Researcher: The target is an ACB domain-containing protein from Ecdysozoa, possibly just one domain, and the binder is an antibody Fv.

Target: MGSAVEEAFEKSAADVRNLKSRPTDSELLEVYGLYKQATVGDNNEDAPRFLEFKAKSKWSAWKSYEGISKEEAMQKYTEKVQELVKKYGLT

Starting binder: VH: EVQLVESGGGLVKPGGSLRLSCAASGFTFSDDEMHWVRQAPGKGLEWVSSISTNGGSIYYADSVKGRFTISRDNSGNSLFLQMNSLRVEDTAVYYCARSSPDETSPHKYDMLNNWGQGTLVTVSS VL: QSVLTQTPSASGTPGQRVTISCSGSRSNIGFHDVYWFQQFPGAAPQLLIYRNNSRPSGVPARFSGSKSDTSASLAISGLRSEDEAHYYCAALDIIRKALVFGGGTKVTVL

Structure prediction before any mutation:
């Protein structure tokens, strides 16, 4: 049985796919980083090269949450998605 | 010993062209991303262009797009910057720099960890 | 106009601590590591701090870096006359698809 935090996280993951408008690249990177921290934990992957901008940016966004527990990352993810829902609306 | 030696700078009139070279030694050149960074007299650092290890990805600052072309010759351990349609505001020292593997870190790569001593480009009528 | 904002100068007497700030945005410092470069008069820049807070071999421990949110800081503890130089912060920027620099901070030792 999932916790309330886990259930809110899963609902938020569904909601972010149903936003009426596409968030900015920066907003998407933050959502991505928190999602990876919440589902995988700390980023232990080798860094991409600097000129692989998209891959490096995603790797860096995830790495920036190093040390935050999965549960704490789920809470932060849910809060961020709720902000995006208020900003962009749900379909 | 890592060395990066720039050459090809000089005095040129607006609208002119110059080709800068950077000779690399003391490392495996083909493993590194390479960069040009410039510094106008009395001013700060400005990124100009970068090129991936095999030349498959190339990026330019907006101020030089369409006028400058970065290239590399991995067999000759050389980096180049072809500068066309030069303007007075392109006057600067041009540095060659590398981003290399970090042998001691799980991150594996570092940004701009070695620089050449630069070559001066003066654009003046 | 530099993309990253640094104060233009800082000063101290020998033995003091000097702190240099670097302010950016989410697209650069917010998601990416910060690098610091030291430049002596008439010389090329040299890497001083990599990945926010790590020192290359040969850089004294009195140099330290930190990052919080969209800002970064370089501290020089035990300031020495040989620390008089310009200091630049840099990071990747995903929106600009570029390396971006601060405008530089001149550190003067009084």

Where is the site?

Modeller: It spans a target loop carrying R49, F50 and L51, plus helical residues including L29, E30, F53, K56, S57 and W59. Numbering is sequential along each chain, and residues without a chain label are the target's. All structures and mutation effects here are computed predictions, not measurements.

Researcher: With the starting binder as the template, how would you classify heavy-chain K108L plus light-chain R26F and Y35K: enhancing, neutral or detrimental?

Modeller: Strongly detrimental to predicted affinity. In the template, heavy-chain K108 touches D46, light-chain R26 forms a salt bridge with E30, and light-chain Y35 lies against F50. The variant has no reliable pose, but losing a charge pair and putting lysine beside phenylalanine could both hurt.

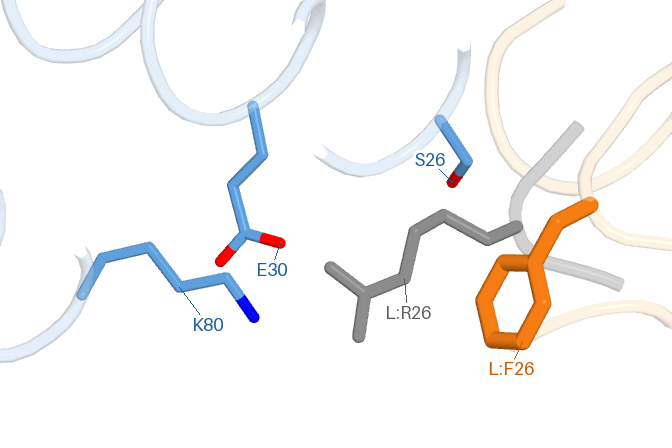
Light-chain R26F is shown with the old side chain gray, the new one orange, and target S26, E30 and K80 blue. Dashes in these pictures mark polar contacts in a single prediction; the text follows the consensus of the predictions, so the two can differ.

Researcher: Is heavy-chain S99Y with light-chain F31N a gain or a loss?

Modeller: A predicted loss. Heavy-chain S99 only grazes F50, while light-chain F31 covers S26, L29, E30 and A61. Asparagine may cover that patch poorly, or tyrosine may crowd the loop; the new pose is too uncertain to tell.

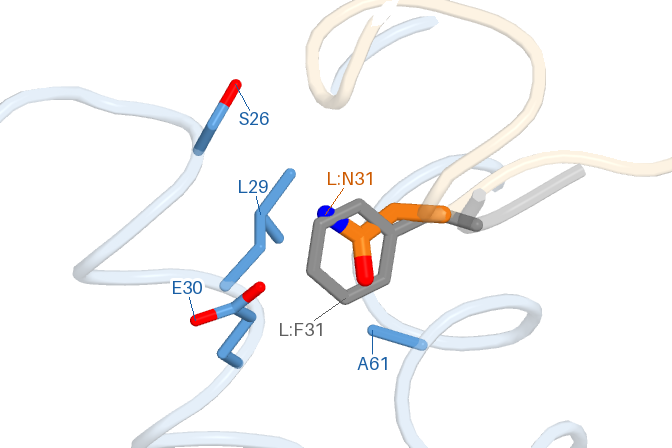
Light-chain F31N is shown beside target S26, L29, E30 and A61.

Researcher: Can heavy-chain T53S and K108Y be regarded as beneficial?

Modeller: No, they are modelled as detrimental. Heavy-chain position 53 remains marginal to R49. The tyrosine loses the lysine's contact with D46, and heavy-chain H107 leaves W59, suggesting a loosened CDR-H3.

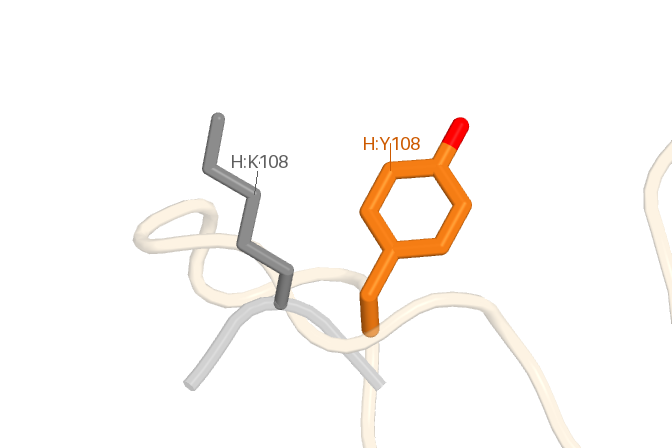
Heavy-chain K108Y is shown with the old binder laid onto the new pose.

Researcher: How do you classify heavy-chain S50E with light-chain I94A?

Modeller: Strongly detrimental in the prediction. Heavy-chain S50 sits against L51, and light-chain I94 against L29, F53 and S57. No dependable pose emerges, plausibly because this largely hydrophobic surface gains a charged neighbour and loses a nonpolar one.

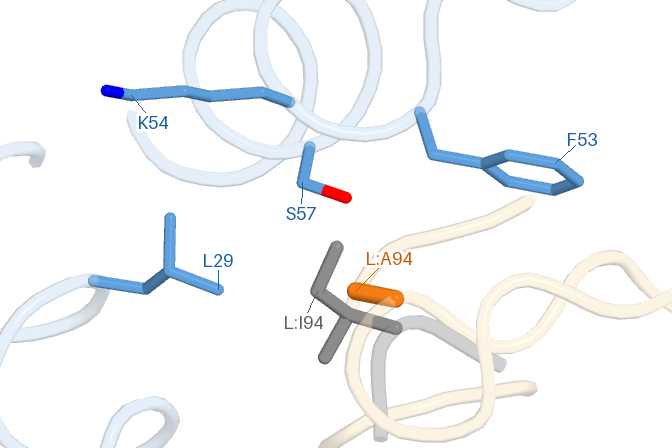
Light-chain I94A is shown near target L29, F53, K54 and S57.

Researcher: Gain or loss for heavy-chain P106S and H107P with light-chain L92P?

Modeller: A computed loss. In the template, heavy-chain P106 skims D46, heavy-chain H107 meets W59 and K63, and light-chain L92 meets F50, F53 and K56. The new prolines could remove packing and distort both binder loops, though the variant's placement is uncertain.

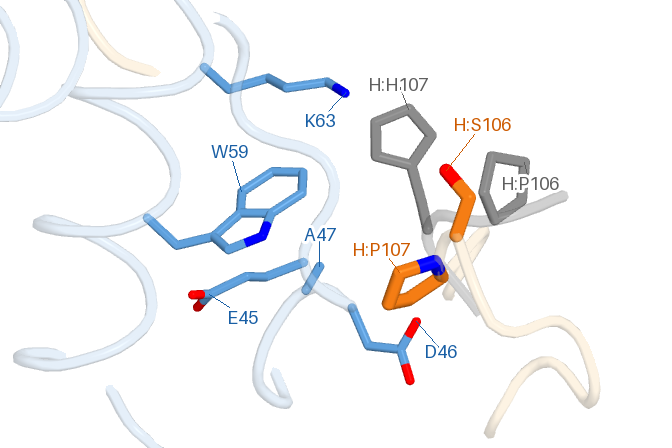
Heavy-chain H107P and P106S are shown near target D46, W59 and K63.

Researcher: Are light-chain H32F and R51W beneficial?

Modeller: Yes, predicted binding improves, and this variant becomes the template. Light-chain position 32 trades a hydrogen bond to S57 for packing across both K56 and S57. Light-chain W51 reaches W59, where arginine had no stable contact. Light-chain D33 also gains a salt bridge to K56, and heavy-chain D110 meets R49. Broader aromatic packing probably helps, but neither mutation is tested alone.

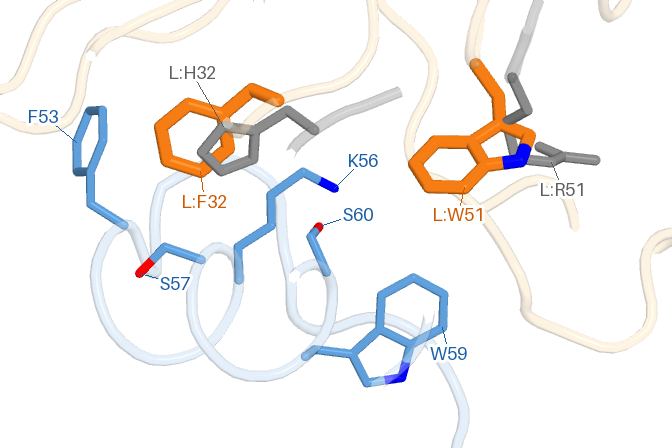
Light-chain H32F and R51W are shown with target K56, S57 and W59.

Researcher: How would you classify heavy-chain E33D with M111E?

Modeller: Enhancing, by prediction, so both enter the template. Heavy-chain E33 lay along R49, F50 and L51, hydrogen-bonding to the backbone of the latter two; the shorter aspartate pairs with R49 and still touches L51. Heavy-chain M111 had no persistent contact in the previous template, whereas glutamate rests against F50 and hydrogen-bonds to its backbone. Heavy-chain H107 gains D46 and A47, although some other contacts with R49 and F50 disappear. The acids seem to divide the work between the loop's charge and its backbone.

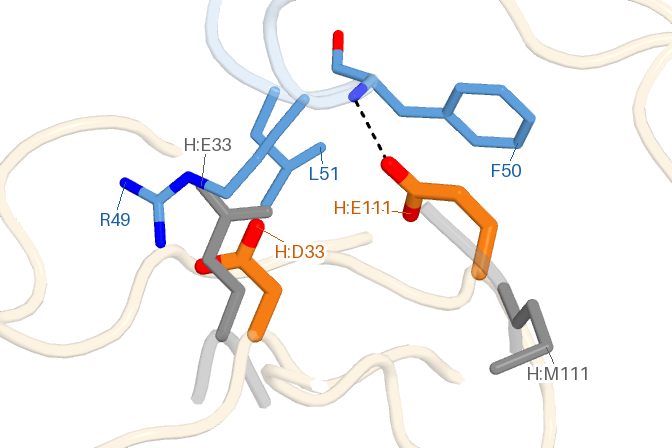
Heavy-chain E33D and M111E are shown with target R49, F50 and L51.

Researcher: Do heavy-chain D33Q and T53A with light-chain F31S give a gain or a loss?

Modeller: A large predicted loss, without a trustworthy pose. Neutral glutamine cannot keep the R49 salt bridge, and serine removes the ring that touches A61. Heavy-chain T53 scarcely reaches R49, making it a less obvious cause.

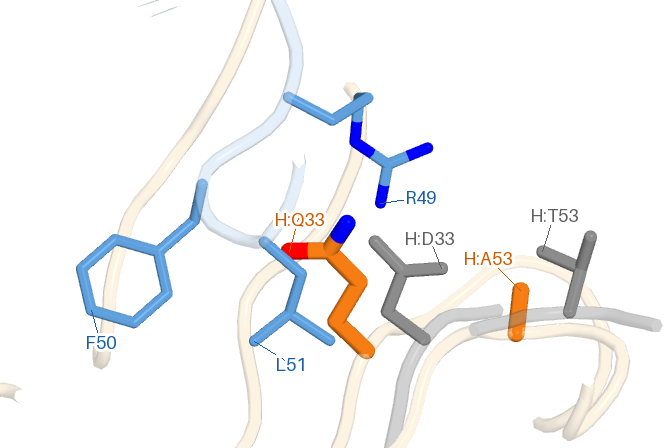
Heavy-chain D33Q and T53A are shown with target R49, F50 and L51.

Researcher: Does heavy-chain Y59R with light-chain F32E and D93R benefit engagement?

Modeller: No, it is expected to be very detrimental. Heavy-chain Y59 hydrogen-bonds to the L51 backbone and lies against L51 and F53. Light-chain F32 covers K56, S57 and S60, while light-chain D93 just brushes F53. Swapping both rings for charges probably spoils the packing, though the new arrangement is unresolved.

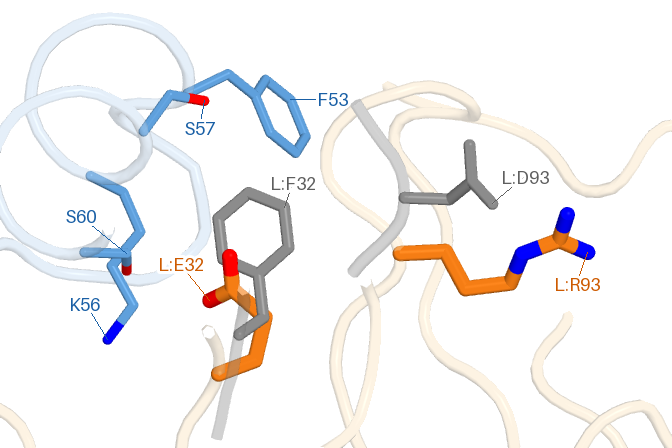
Light-chain F32E and D93R are shown near target F53, K56, S57 and S60.

Researcher: Enhancing, neutral or detrimental: heavy-chain T104D and P106S with light-chain D33E?

Modeller: Enhancing for modelled affinity, and all three join the template. Before and after, heavy-chain position 104 has no lasting contact, heavy-chain position 106 grazes D46, and the light-chain acid pairs with K56. Heavy-chain H107 actually loses D46 and A47, so the contacts do not explain this gain.

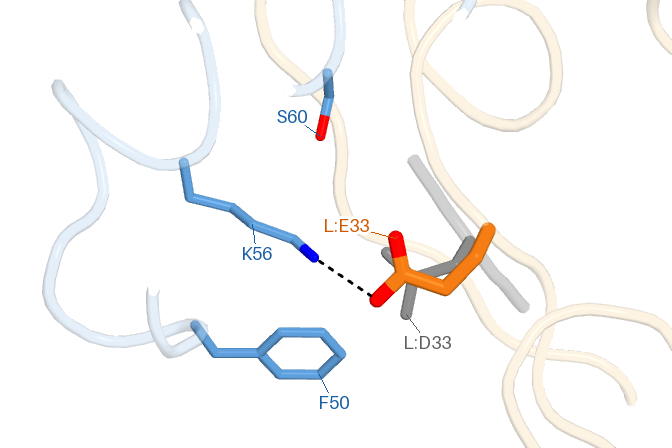
Light-chain D33E is shown with target F50, K56 and S60.

Researcher: Is heavy-chain D33Y with E111L a gain or a loss?

Modeller: A large computed loss. Tyrosine touches R49 and L51 but lacks the salt bridge, while leucine gives up both the packing and the backbone hydrogen bond at F50. Light-chain R26 also loses hydrogen bonds to S64 and Y65. New loop contacts elsewhere apparently cannot replace the two acids.

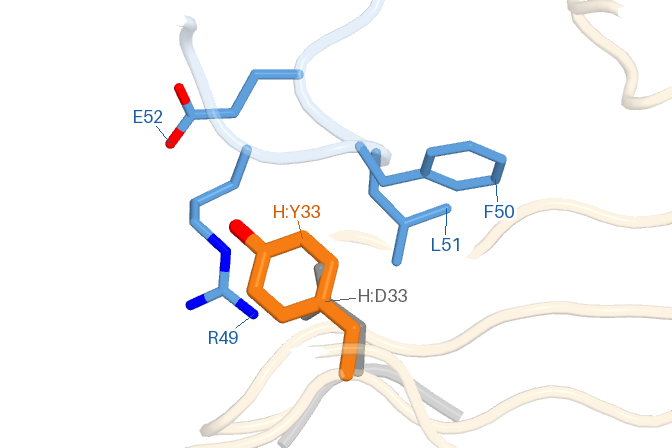
Heavy-chain D33Y is shown beside target R49, F50, L51 and E52.

Researcher: Can heavy-chain D33Y and I51T with light-chain F31Y be called beneficial?

Modeller: No, predicted binding is much worse. Heavy-chain position 51 stays peripheral to L51. The light-chain ring moves from E30 and A61 toward S26 and S57, hydrogen-bonding to S26 and, through backbone, S60. However, the salt bridges to R49 and E30 vanish, as does heavy-chain E111's bond to F50. Those losses seem to outweigh the additions, including a salt bridge from heavy-chain K108 to D46.

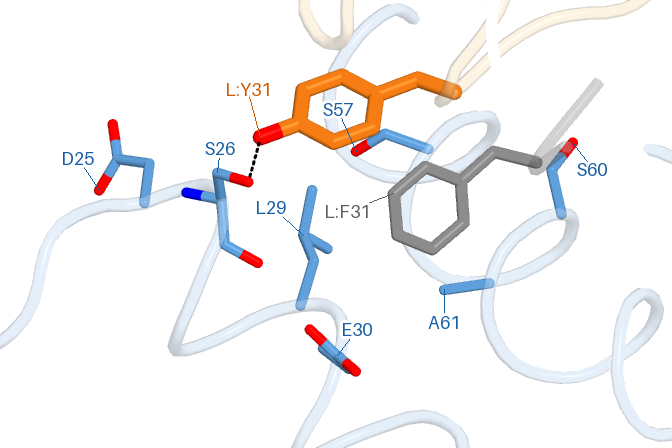
Light-chain F31Y is shown among target S26, L29, E30, S57, S60 and A61.

Researcher: How do you classify heavy-chain S52K with E111L?

Modeller: Strongly detrimental, as modelled. Where serine hardly reached L51, lysine presses against it and pairs with E52. But leucine again loses F50, and light-chain contacts with S64 and Y65 go too. This points toward heavy-chain E111 being important, without isolating it.

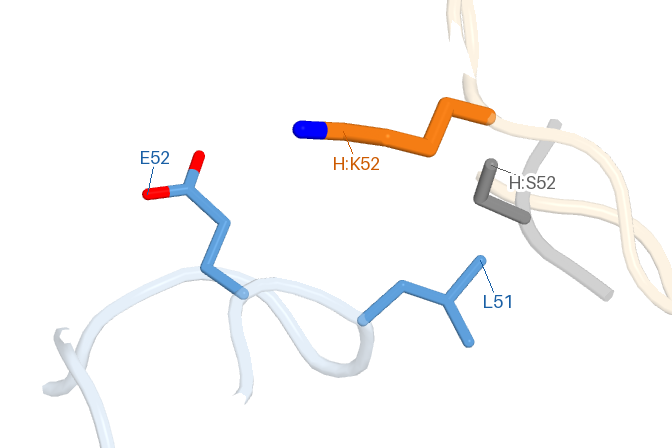
Heavy-chain S52K is shown with target L51 and E52.

Researcher: Gain or loss for heavy-chain D33Y with light-chain F31P?

Modeller: A large loss is predicted. Tyrosine again touches R49 without pairing with its charge. Proline gives up the ring's contacts with L29, E30 and A61 and merely skims S60. Either mutation could be responsible.

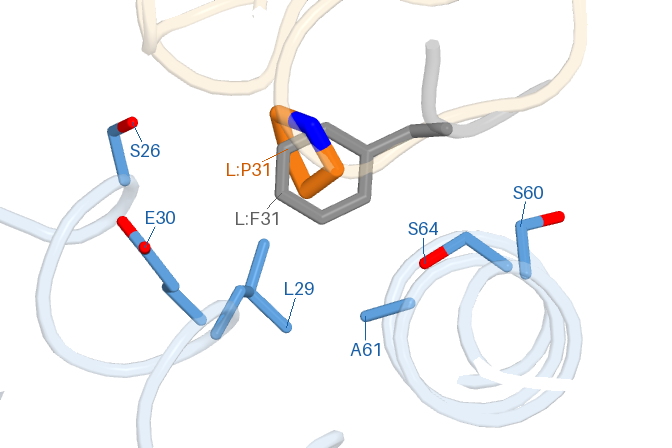
Light-chain F31P is shown near target L29, E30, S60 and A61.

Researcher: Are heavy-chain I51F and K108D with light-chain L99I beneficial?

Modeller: No, they are computed to be very detrimental. Heavy-chain position 51 still grazes L51, and light-chain position 99 still meets F50. Heavy-chain K108 only brushed D46, but aspartate puts a like charge near it. Repulsion may contribute, along with light-chain R26 losing its bonds to S64 and Y65.

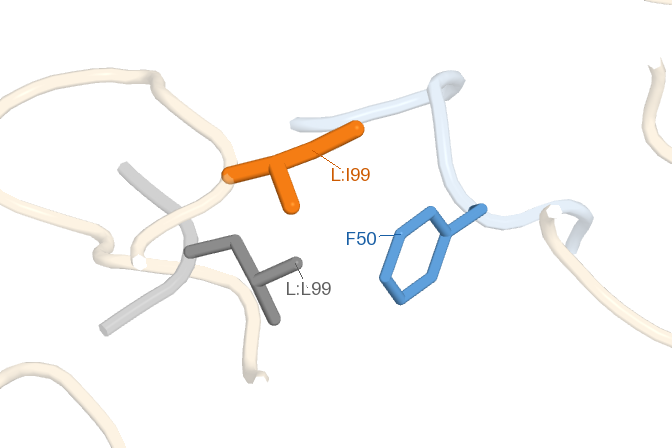
Light-chain L99I is shown beside target F50.

Researcher: Which design is best overall?

Modeller: The template carrying heavy-chain E33D, T104D, P106S and M111E with light-chain H32F, D33E and R51W. It is predicted to bind far better than the start, with a confidently modelled interface.

Final binder: VH: EVQLVESGGGLVKPGGSLRLSCAASGFTFSDDDMHWVRQAPGKGLEWVSSISTNGGSIYYADSVKGRFTISRDNSGNSLFLQMNSLRVEDTAVYYCARSSPDEDSSHKYDELNNWGQGTLVTVSS VL: QSVLTQTPSASGTPGQRVTISCSGSRSNIGFFEVYWFQQFPGAAPQLLIYWNNSRPSGVPARFSGSKSDTSASLAISGLRSEDEAHYYCAALDIIRKALVFGGGTKVTVL

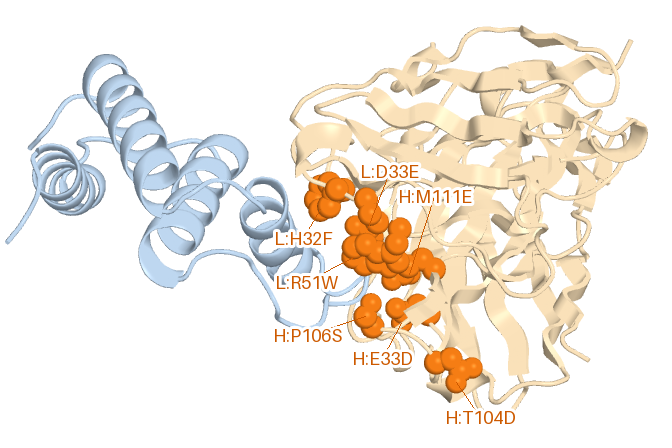
The final complex is shown with the target pale blue, the binder pale orange, and the changed side chains as orange spheres.

Researcher: What does this target want from a binder?

Modeller: At the target loop, the predictions favor two acids: heavy-chain D33 for R49 and heavy-chain E111 for the F50 backbone. Around them, light-chain Y35, L92 and L99 supply hydrophobic packing for F50, while small heavy-chain S50 and aromatic heavy-chain Y59 meet L51.

On the helices, they favor aromatics at light-chain positions 31, 32 and 51, with nonpolar light-chain I94 against L29. Complementary charges complete the interface, as light-chain R26, E33 and K97 pair with target E30, K56 and D25, respectively.

They disfavor neutral replacements for the two heavy-chain acids, small or charged residues at the aromatic and hydrophobic contacts, and an acid at heavy-chain position 108 beside D46. Every variant combines mutations, so each single-position preference remains an inference.